# Mutating an antibody Fv against a DUF2695 domain-containing protein

Target, a DUF2695 domain-containing protein from Bacteroidota: MPPKEEKQQRRQLHKERAQKDKMEFLRNLPLAQQTITDLFDNLDSELEFNGCEHDYTLTDRFLALQEIKLTDQMIEWFQDNGGYCDCEILWNIEEKFE

Starting Fv, numbered sequentially along each chain: VH: QVQLVQSGAEVKKPGESVKVSCKASGYTSIFYDMHWVRQAPGQGLEWMGWILLYNGLTQYNEKFKGRVTITADKSTSTAYMELSSLRSEDTAVYYCARLRLRDAYWGQGTTVTVSS VL: DIQMTQSPSSLSASVGDRVTITCKASQNIDRWLAWYQQKPGKAPKLLISSATRLQSGVPSRFSGSGSGTDFTLTISSLQPEDFATYFCQQRYRLPTTFGQGTKVEIK

The predicted pose of the binder on its target:
Amino acid sequence: MPPKEEKQQRRQLHKERAQKDKMEFLRNLPLAQQTITDLFDNLDSELEFNGCEHDYTLTDRFLALQEIKLTDQMIEWFQDNGGYCDCEILWNIEEKFE
Amino acid sequence: QVQLVQSGAEVKKPGESVKVSCKASGYTSIFYDMHWVRQAPGQGLEWMGWILLYNGLTQYNEKFKGRVTITADKSTSTAYMELSSLRSEDTAVYYCARLRLRDAYWGQGTTVTVSS
Amino acid sequence: DIQMTQSPSSLSASVGDRVTITCKASQNIDRWLAWYQQKPGKAPKLLISSATRLQSGVPSRFSGSGSGTDFTLTISSLQPEDFATYFCQQRYRLPTTFGQGTKVEIK
Repeated sequence: MPPKEEKQQRRQLHKERAQKDKMEFLRNLPLAQQTITDLFDNLDSELEFNGCEHDYTLTDRFLALQEIKLTDQMIEWFQDNGGYCDCEILWNIEEKFE
Repeated sequence: QVQLVQSGAEVKKPGESVKVSCKASGYTSIFYDMHWVRQAPGQGLEWMGWILLYNGLTQYNEKFKGRVTITADKSTSTAYMELSSLRSEDTAVYYCARLRLRDAYWGQGTTVTVSS
Repeated sequence: DIQMTQSPSSLSASVGDRVTITCKASQNIDRWLAWYQQKPGKAPKLLISSATRLQSGVPSRFSGSGSGTDFTLTISSLQPEDFATYFCQQRYRLPTTFGQGTKVEIK
């Protein structure tokens, strides 16, 4: 296989793997996707008002408005995706939905 | 795609009030904020206040506290800014904006002219 | 309130020049600074968020750097369409505040 065709094939394989990874990510959400995107919007606003206490206080409040309890499973999912507090949920997880 | 569409230009006299609307289209959720920012001719941008749509809570810049009222209608995804006791120095373009940490969306602006 | 101080207030440069605009915050704002471009009669256009994150559709000649209190917007090779006023904004604490702007004029 010519060197140019090898590079193009490698790029295509990386693209296909990235698409598969995103589909798997979206299949394994611990909440409805709309609830998670609403959380991002709420955190964006609330962090300006309240600041971050380096915990899940604002996330817990938002979920309570939806009558959803913040569970250990949800916290594990946040941490697996780089969200160890309200700030990090916004900073590290929202971009994965882009 | 989210768009912010504002009401049309206003000409007012000192002492009157103005109310500007801002409709967010392409959006059904109420879990977001709306900011109001103004810009006097040849001047910089000045934040006036904001509202959280889902609960109606507001916060105002102290400069405008007592003269500015920001409200929202959750059912129509529309925010309103009312400025009372207008003065000539309130002549400006008034913007609504969603000001997120990672992105921003601005309305087209509403020109308010206050003249005798 | 957090004061945002831009410099210079205006500058003139030739097409192809490297342009640097600075913004200083009166206290630590971490990375929570945005850069806007504004042309006459238009709403501000977001160029860069979180100090360094280039927005989609913004040419790669624009870059942002800095954290804490000192921030820089750089245009690596100035183009005729870059004639505009540039503003920084802190998004760390309310009231959100803007620099007074830097007007960039093309010679």

All structures and outcomes here are computed, not measured by experiment.

## 1. Heavy W50L + Y54K

Both mutations replace CDR-H2 aromatics, whose contacts are unknown because the starting design cannot be placed reliably on the target. Relative to the start, predicted binding deteriorates. The variant's placement is also uncertain, so no contact explains the loss.

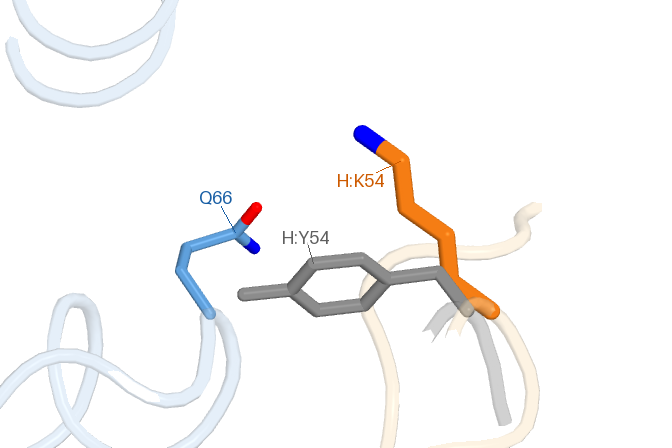
Heavy Y54K near target Q66, with the old side chain gray, the new one orange and target residues blue. Each close-up shows one of several predicted models, with close polar atoms joined by dashes; a bond that most other predictions lack is treated as absent in the text.

## 2. Heavy F31L + R98N

CDR-H1 gives up a ring and CDR-H3 a positive charge, neither with a known partner. Against the starting design, this pair likely loses on binding. No dependable pose emerges to show why.

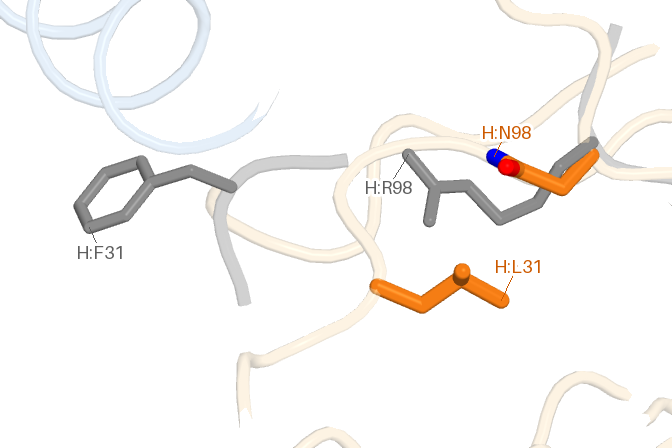
Heavy F31L + R98N, with no target residue near enough to draw.

## 3. Heavy Y32S + R100Y

A tyrosine leaves CDR-H1 and another replaces an arginine in CDR-H3, at sites without assigned contacts. Once these mutations are made, the binder is expected to grip the target more loosely than the start does. Its position remains unresolved, as does the cause.

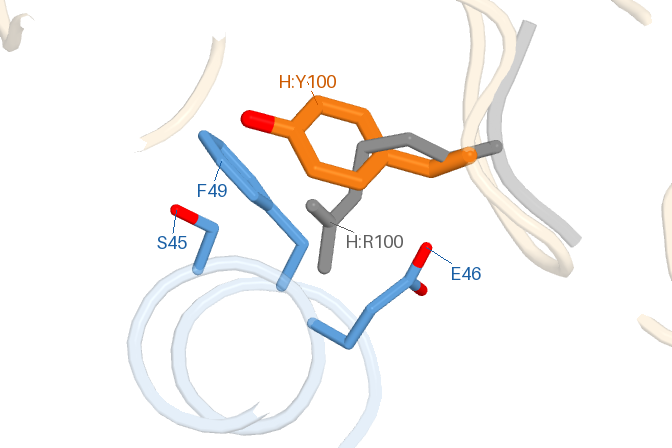
Heavy R100Y near target S45, E46 and F49.

## 4. Heavy R100M + L101I

In CDR-H3, still without defined partners, an arginine becomes neutral and a leucine changes its branching. This binder is predicted to bind more weakly than the start. Without a trustworthy structure, charge and shape cannot be separated.

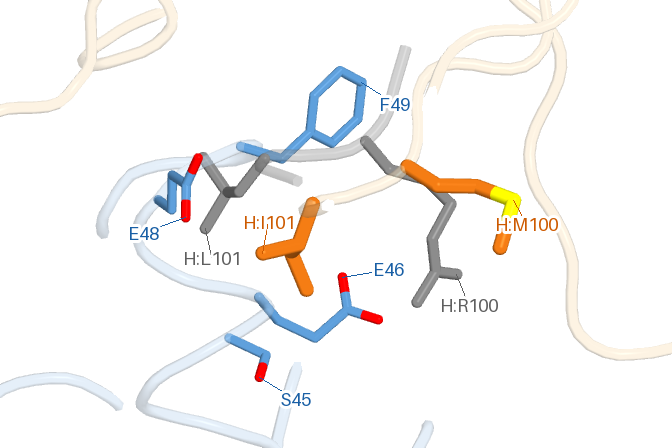
Heavy R100M + L101I near target S45, E46, E48 and F49.

## 5. Heavy R100G + R102Y

Two CDR-H3 arginines with unknown contacts give way to a flexible glycine and an aromatic. The computed classification is affinity-reducing. Removing positive charge may suit an acidic surface poorly, but no settled pose supports that guess.

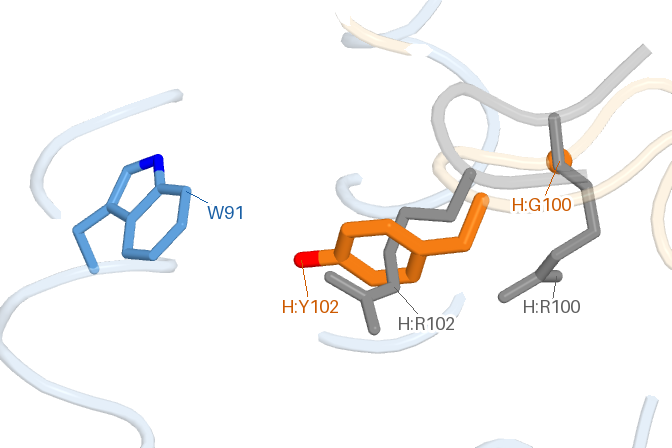
Heavy R100G + R102Y near target W91.

## 6. Heavy F31T + D33L

CDR-H1 trades a ring for a small polar group and an acid for a hydrophobe; neither old residue has an established partner. The variant's predicted affinity comes out behind that of the start. The modelled complex is too uncertain to explain this.

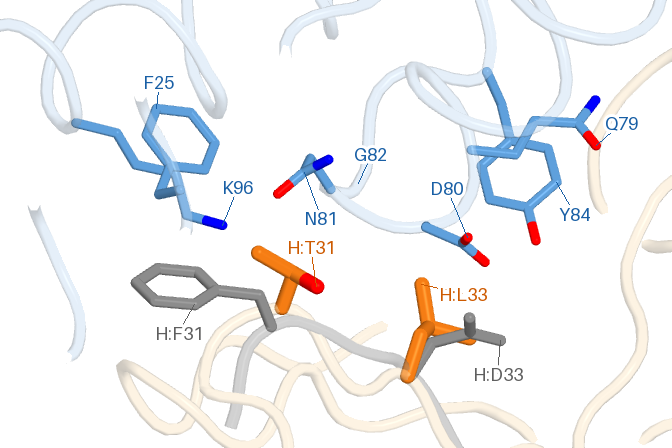
Heavy F31T + D33L near target F25, D80, Y84 and K96.

## 7. Heavy S29N + Y54L

A CDR-H1 serine grows into an amide and a CDR-H2 tyrosine becomes aliphatic, again with no prior contacts to consult. Predicted binding deteriorates. There is still no credible pose, and the start remains the best design so far.

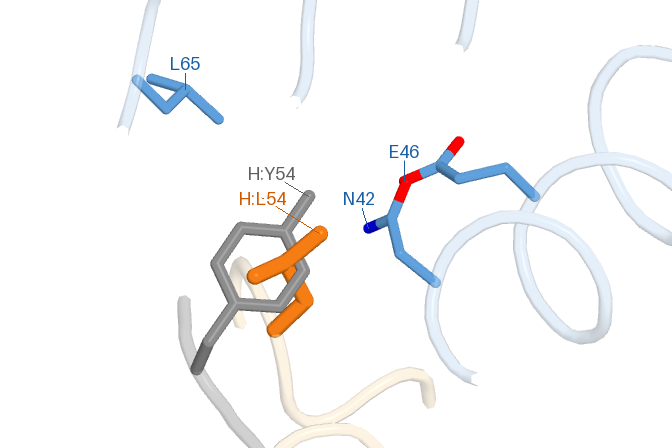
Heavy Y54L near target N42, E46 and L65.

## 8. Light W32I + R91K

A bulky CDR-L1 tryptophan shrinks and a CDR-L3 arginine becomes lysine, both without known partners. Against the starting design, this pair likely wins on binding.

A defined pose appears: light I32 rests against target W91, and light K91 forms salt bridges with target D44 and E48. Since charge is conserved, the gain plausibly comes from fit, with smaller side chains letting the loops settle. Neither mutation is tested alone, and both carry forward.

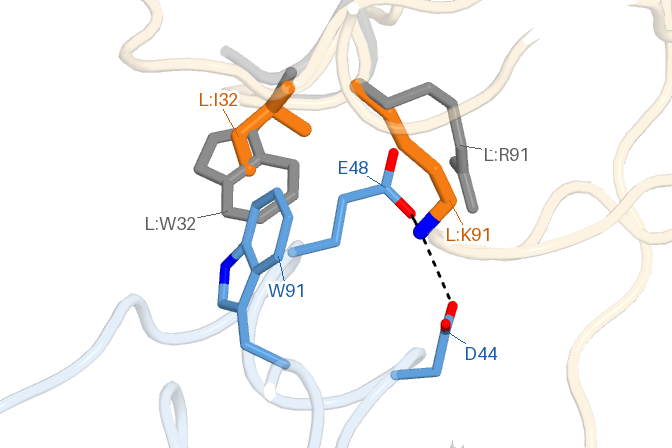
Light W32I + R91K near target D44, E48 and W91.

## 9. Heavy Q59K + R102L

Heavy Q59 in CDR-H2 touches target F49. Heavy R102 in CDR-H3 lies along target E94 and E95, pairing its charge with E95 and E98. With these mutations, the binder is expected to grip more tightly than the best design so far.

Heavy K59 and L102 retain the packing, though the arginine's salt bridges disappear. Light D30 now meets target W91, light K91 hydrogen-bonds to the backbone of target D44, and light L94 bonds backbone to backbone with target E48. The shorter leucine may let the light chain sit closer. Both mutations are kept.

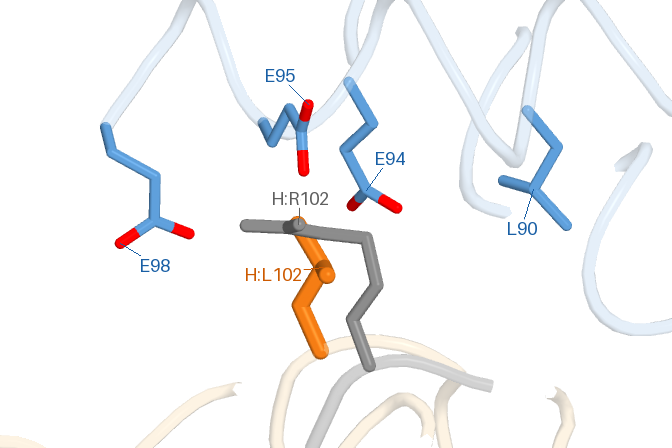
Heavy R102L near target L90, E94, E95 and E98.

## 10. Heavy Y54G + light Y92R

Heavy Y54 hydrogen-bonds to target E46 and leans on L65, while light Y92 in CDR-L3 contacts target W91. This binder is predicted to bind far more weakly than the best design so far. It no longer docks reliably, perhaps because aromatic packing is removed from both chains at once.

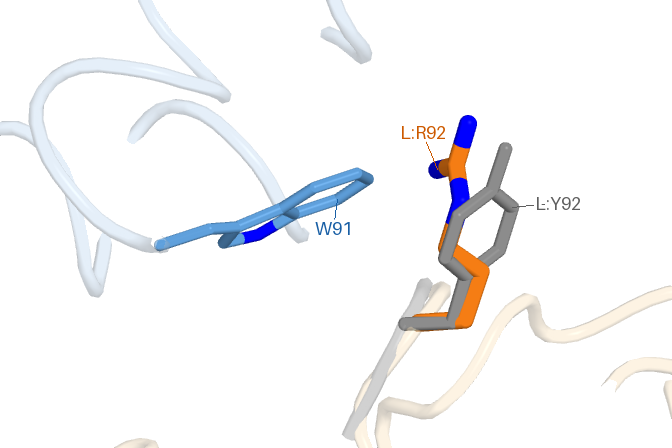
Light Y92R near target W91.

## 11. Heavy L57Q + L102Y

Heavy L57 in CDR-H2 covers target F49, and heavy L102 lies against target E94 and E95. The prediction classes this pair as affinity-reducing.

Heavy Q57 still touches target F49. Heavy Y102 hydrogen-bonds to the backbone of target W91 and keeps E94 but leaves E95, while heavy R100 gains a salt bridge to target D44. The added polar contacts may not repay a poorer fit of the large ring.

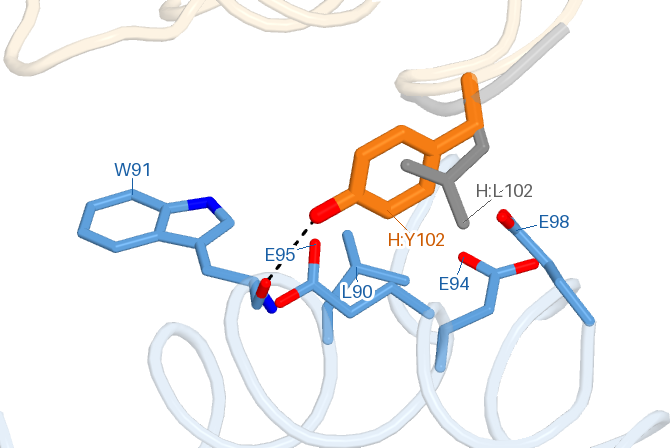
Heavy L102Y near target L90, W91, E94, E95 and E98.

## 12. Heavy W50L + Y54Q

Heavy W50 sits against target S45 and F49, and heavy Y54 engages target E46 and L65. Set against the best design so far, modelled affinity comes out far behind. The pose becomes uncertain, suggesting that one or both CDR-H2 rings provide a broad surface that smaller side chains cannot replace.

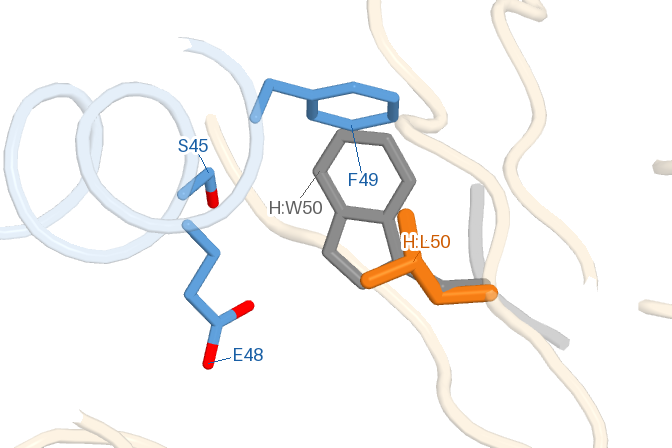
Heavy W50L near target S45, E48 and F49.

## 13. Heavy D33S + L57K

Heavy D33 in CDR-H1 hydrogen-bonds to target S45 but lies close to the like-charged E48. Heavy L57 contacts target F49. Relative to the best design so far, predicted binding improves.

Heavy S33 keeps the bond to target S45 and adds a backbone hydrogen bond, probably also relieving repulsion. Heavy K57 stays against target F49 and forms a salt bridge with E46, as lysine's hydrocarbon stem and charged tip allow. Either mutation could drive the gain, and both carry forward.

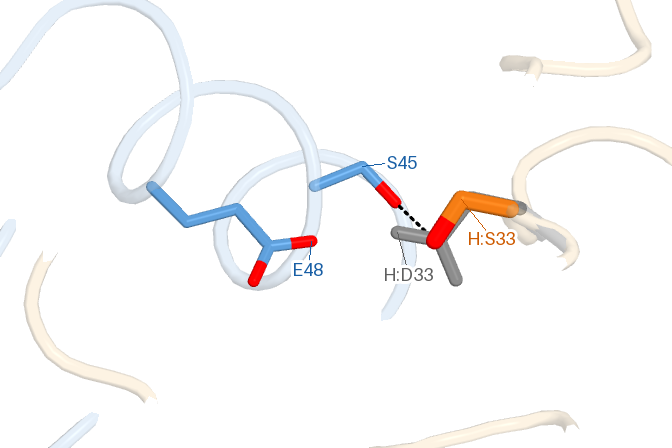
Heavy D33S near target S45 and E48.

## 14. Heavy L102R + light K91L

Heavy L102 now touches target E94, E95 and E98, and light K91 pairs with target D44 and E48. Against the best design so far, this variant likely loses on binding.

Heavy R102 recovers its salt bridges to target E95 and E98, but light L91 only grazes target E48. Light R31 loses target N92, light Y92 loses target W91, and heavy L52 loses target S45. Leaving the target's acids without their lysine is a plausible cost, though the arginine may contribute.

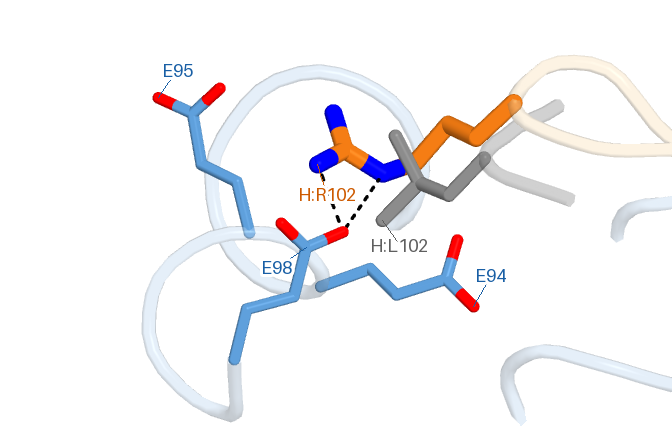
Heavy L102R near target E94, E95 and E98.

## 15. Light R53K + K91S

Light R53 in CDR-L2 lies against target E98 in a salt bridge, while light K91 bridges target D44 and E48. Once mutated, the binder is expected to hold far more loosely than the best design so far. No reliable pose survives. Serine has neither lysine's reach nor its charge, making light K91S the likelier cause, although it is not isolated.

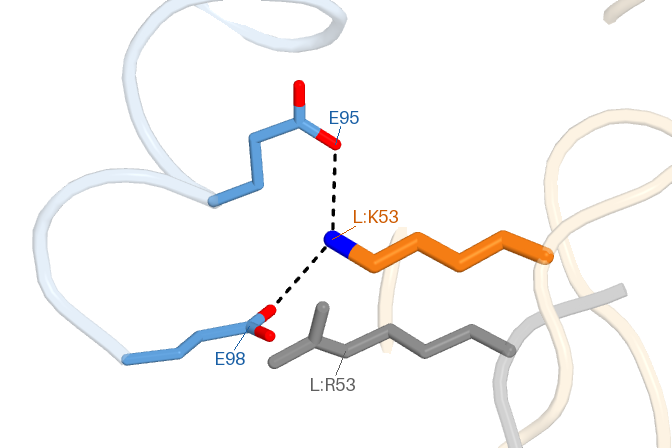
Light R53K near target E95 and E98.

## 16. Heavy L101M + L102I

Heavy L101 makes a backbone hydrogen bond to target D44 and nestles against L90 and W91. Heavy L102 spans target E94, E95 and E98. This binder is predicted to bind about as strongly as the best design so far.

Heavy M101 preserves the leucine's contacts, while heavy I102 drops target E98 and heavy L52 drops target S45. The loop seems to tolerate hydrophobes of similar size. Neither mutation is kept.

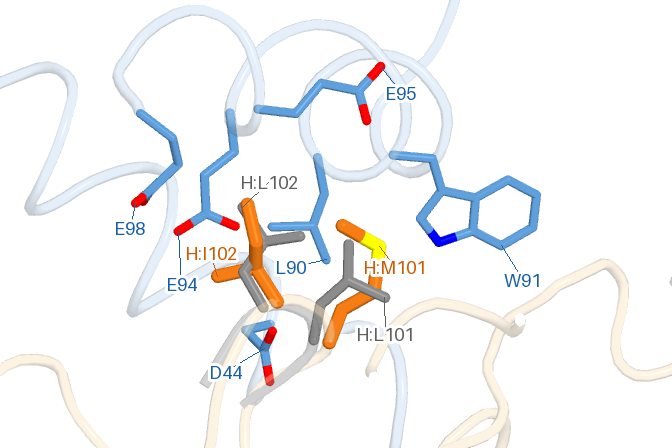
Heavy L101M + L102I near target D44, L90, W91, E94, E95 and E98.

## 17. Heavy L102R + light L94G

Heavy L102 rests on target E94, E95 and E98. Light L94 in CDR-L3 covers target E48 and F49 and bonds to the backbone of E48. The variant is classed as affinity-reducing in the prediction.

Heavy R102 bridges to target E95 and bonds to the backbone of W91. Light G94 keeps its backbone bond but loses the packing, and heavy H35 and W50 lose hydrogen bonds to target E48. The light-chain leucine may help hold this region together.

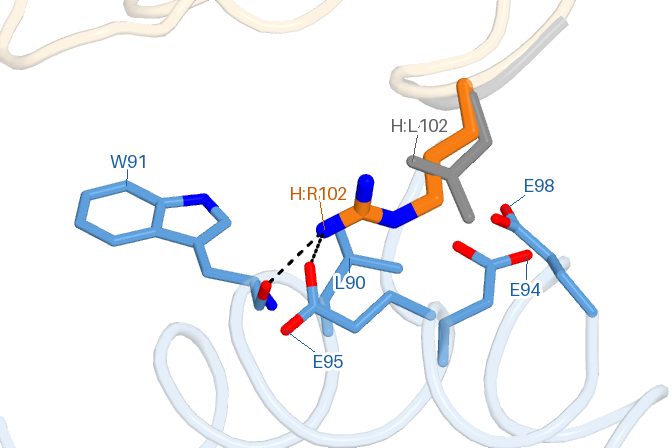
Heavy L102R near target L90, W91, E94, E95 and E98.

## 18. Light Y92S + L94F

Light Y92 touches target W91, and light L94 engages target E48 and F49. Predicted affinity comes out far behind that of the best design so far.

Light S92 makes no lasting contact. Light F94 retains the packing but loses the backbone bond to target E48. Serine is probably too short to reach its partner, and the larger phenylalanine may displace the loop.

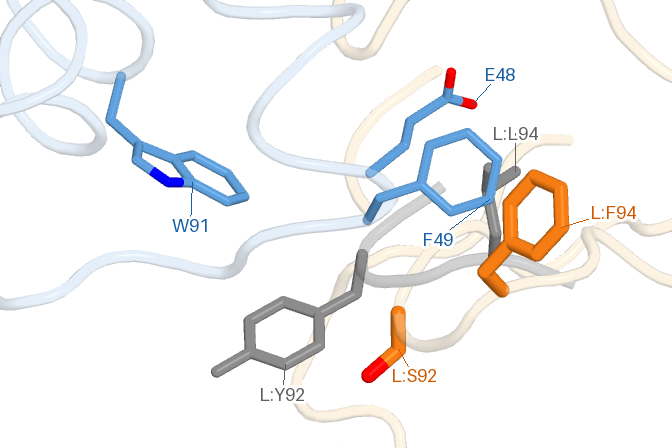
Light Y92S + L94F near target E48, F49 and W91.

## Final design and what the target wants

Variant 13 is the overall best, carrying heavy D33S + L57K + Q59K + R102L and light W32I + R91K. Its predicted binding is far better than the start's, with moderate confidence in the interface.

Final sequence: VH: QVQLVQSGAEVKKPGESVKVSCKASGYTSIFYSMHWVRQAPGQGLEWMGWILLYNGKTKYNEKFKGRVTITADKSTSTAYMELSSLRSEDTAVYYCARLRLLDAYWGQGTTVTVSS VL: DIQMTQSPSSLSASVGDRVTITCKASQNIDRILAWYQQKPGKAPKLLISSATRLQSGVPSRFSGSGSGTDFTLTISSLQPEDFATYFCQQKYRLPTTFGQGTKVEIK

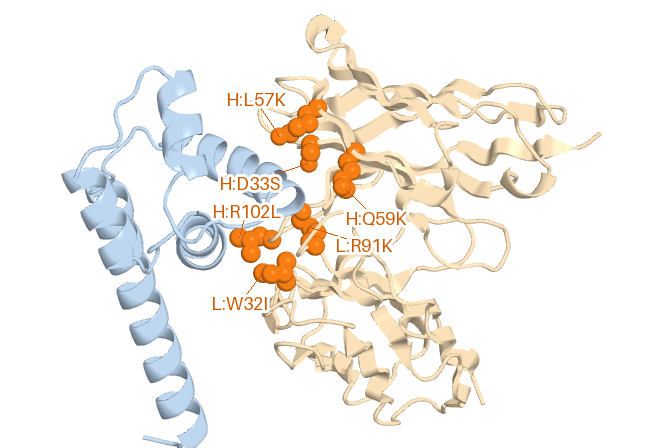
The final complex, with the target pale blue, the binder pale orange and mutated side chains as orange spheres.

The predictions favor well-placed positive charges against this acidic, largely helical site: light K91 at target D44 and E48, heavy K57 at target E46, and light R53 at target E98. Heavy R98 and R100 also pair with target D41. Near target S45 and E48, a small neutral hydrogen-bonding residue appears to suit heavy 33.

They also favor covering the exposed hydrophobic residues. Target W91 takes light I32, light Y92 and an aliphatic heavy 101. Target F49 takes heavy W50, light L94 and heavy K57 and K59, while target L65 takes heavy Y54. At heavy 102, variants with leucine or isoleucine fare better than those with arginine or tyrosine, despite the nearby glutamates.

The predictions disfavor shrinking the aromatics at heavy 50, heavy 54 and light 92, removing the charge at light 91, placing an acid beside target E48, or greatly resizing light 94. Because every variant pairs two mutations, these preferences at single positions remain inferences.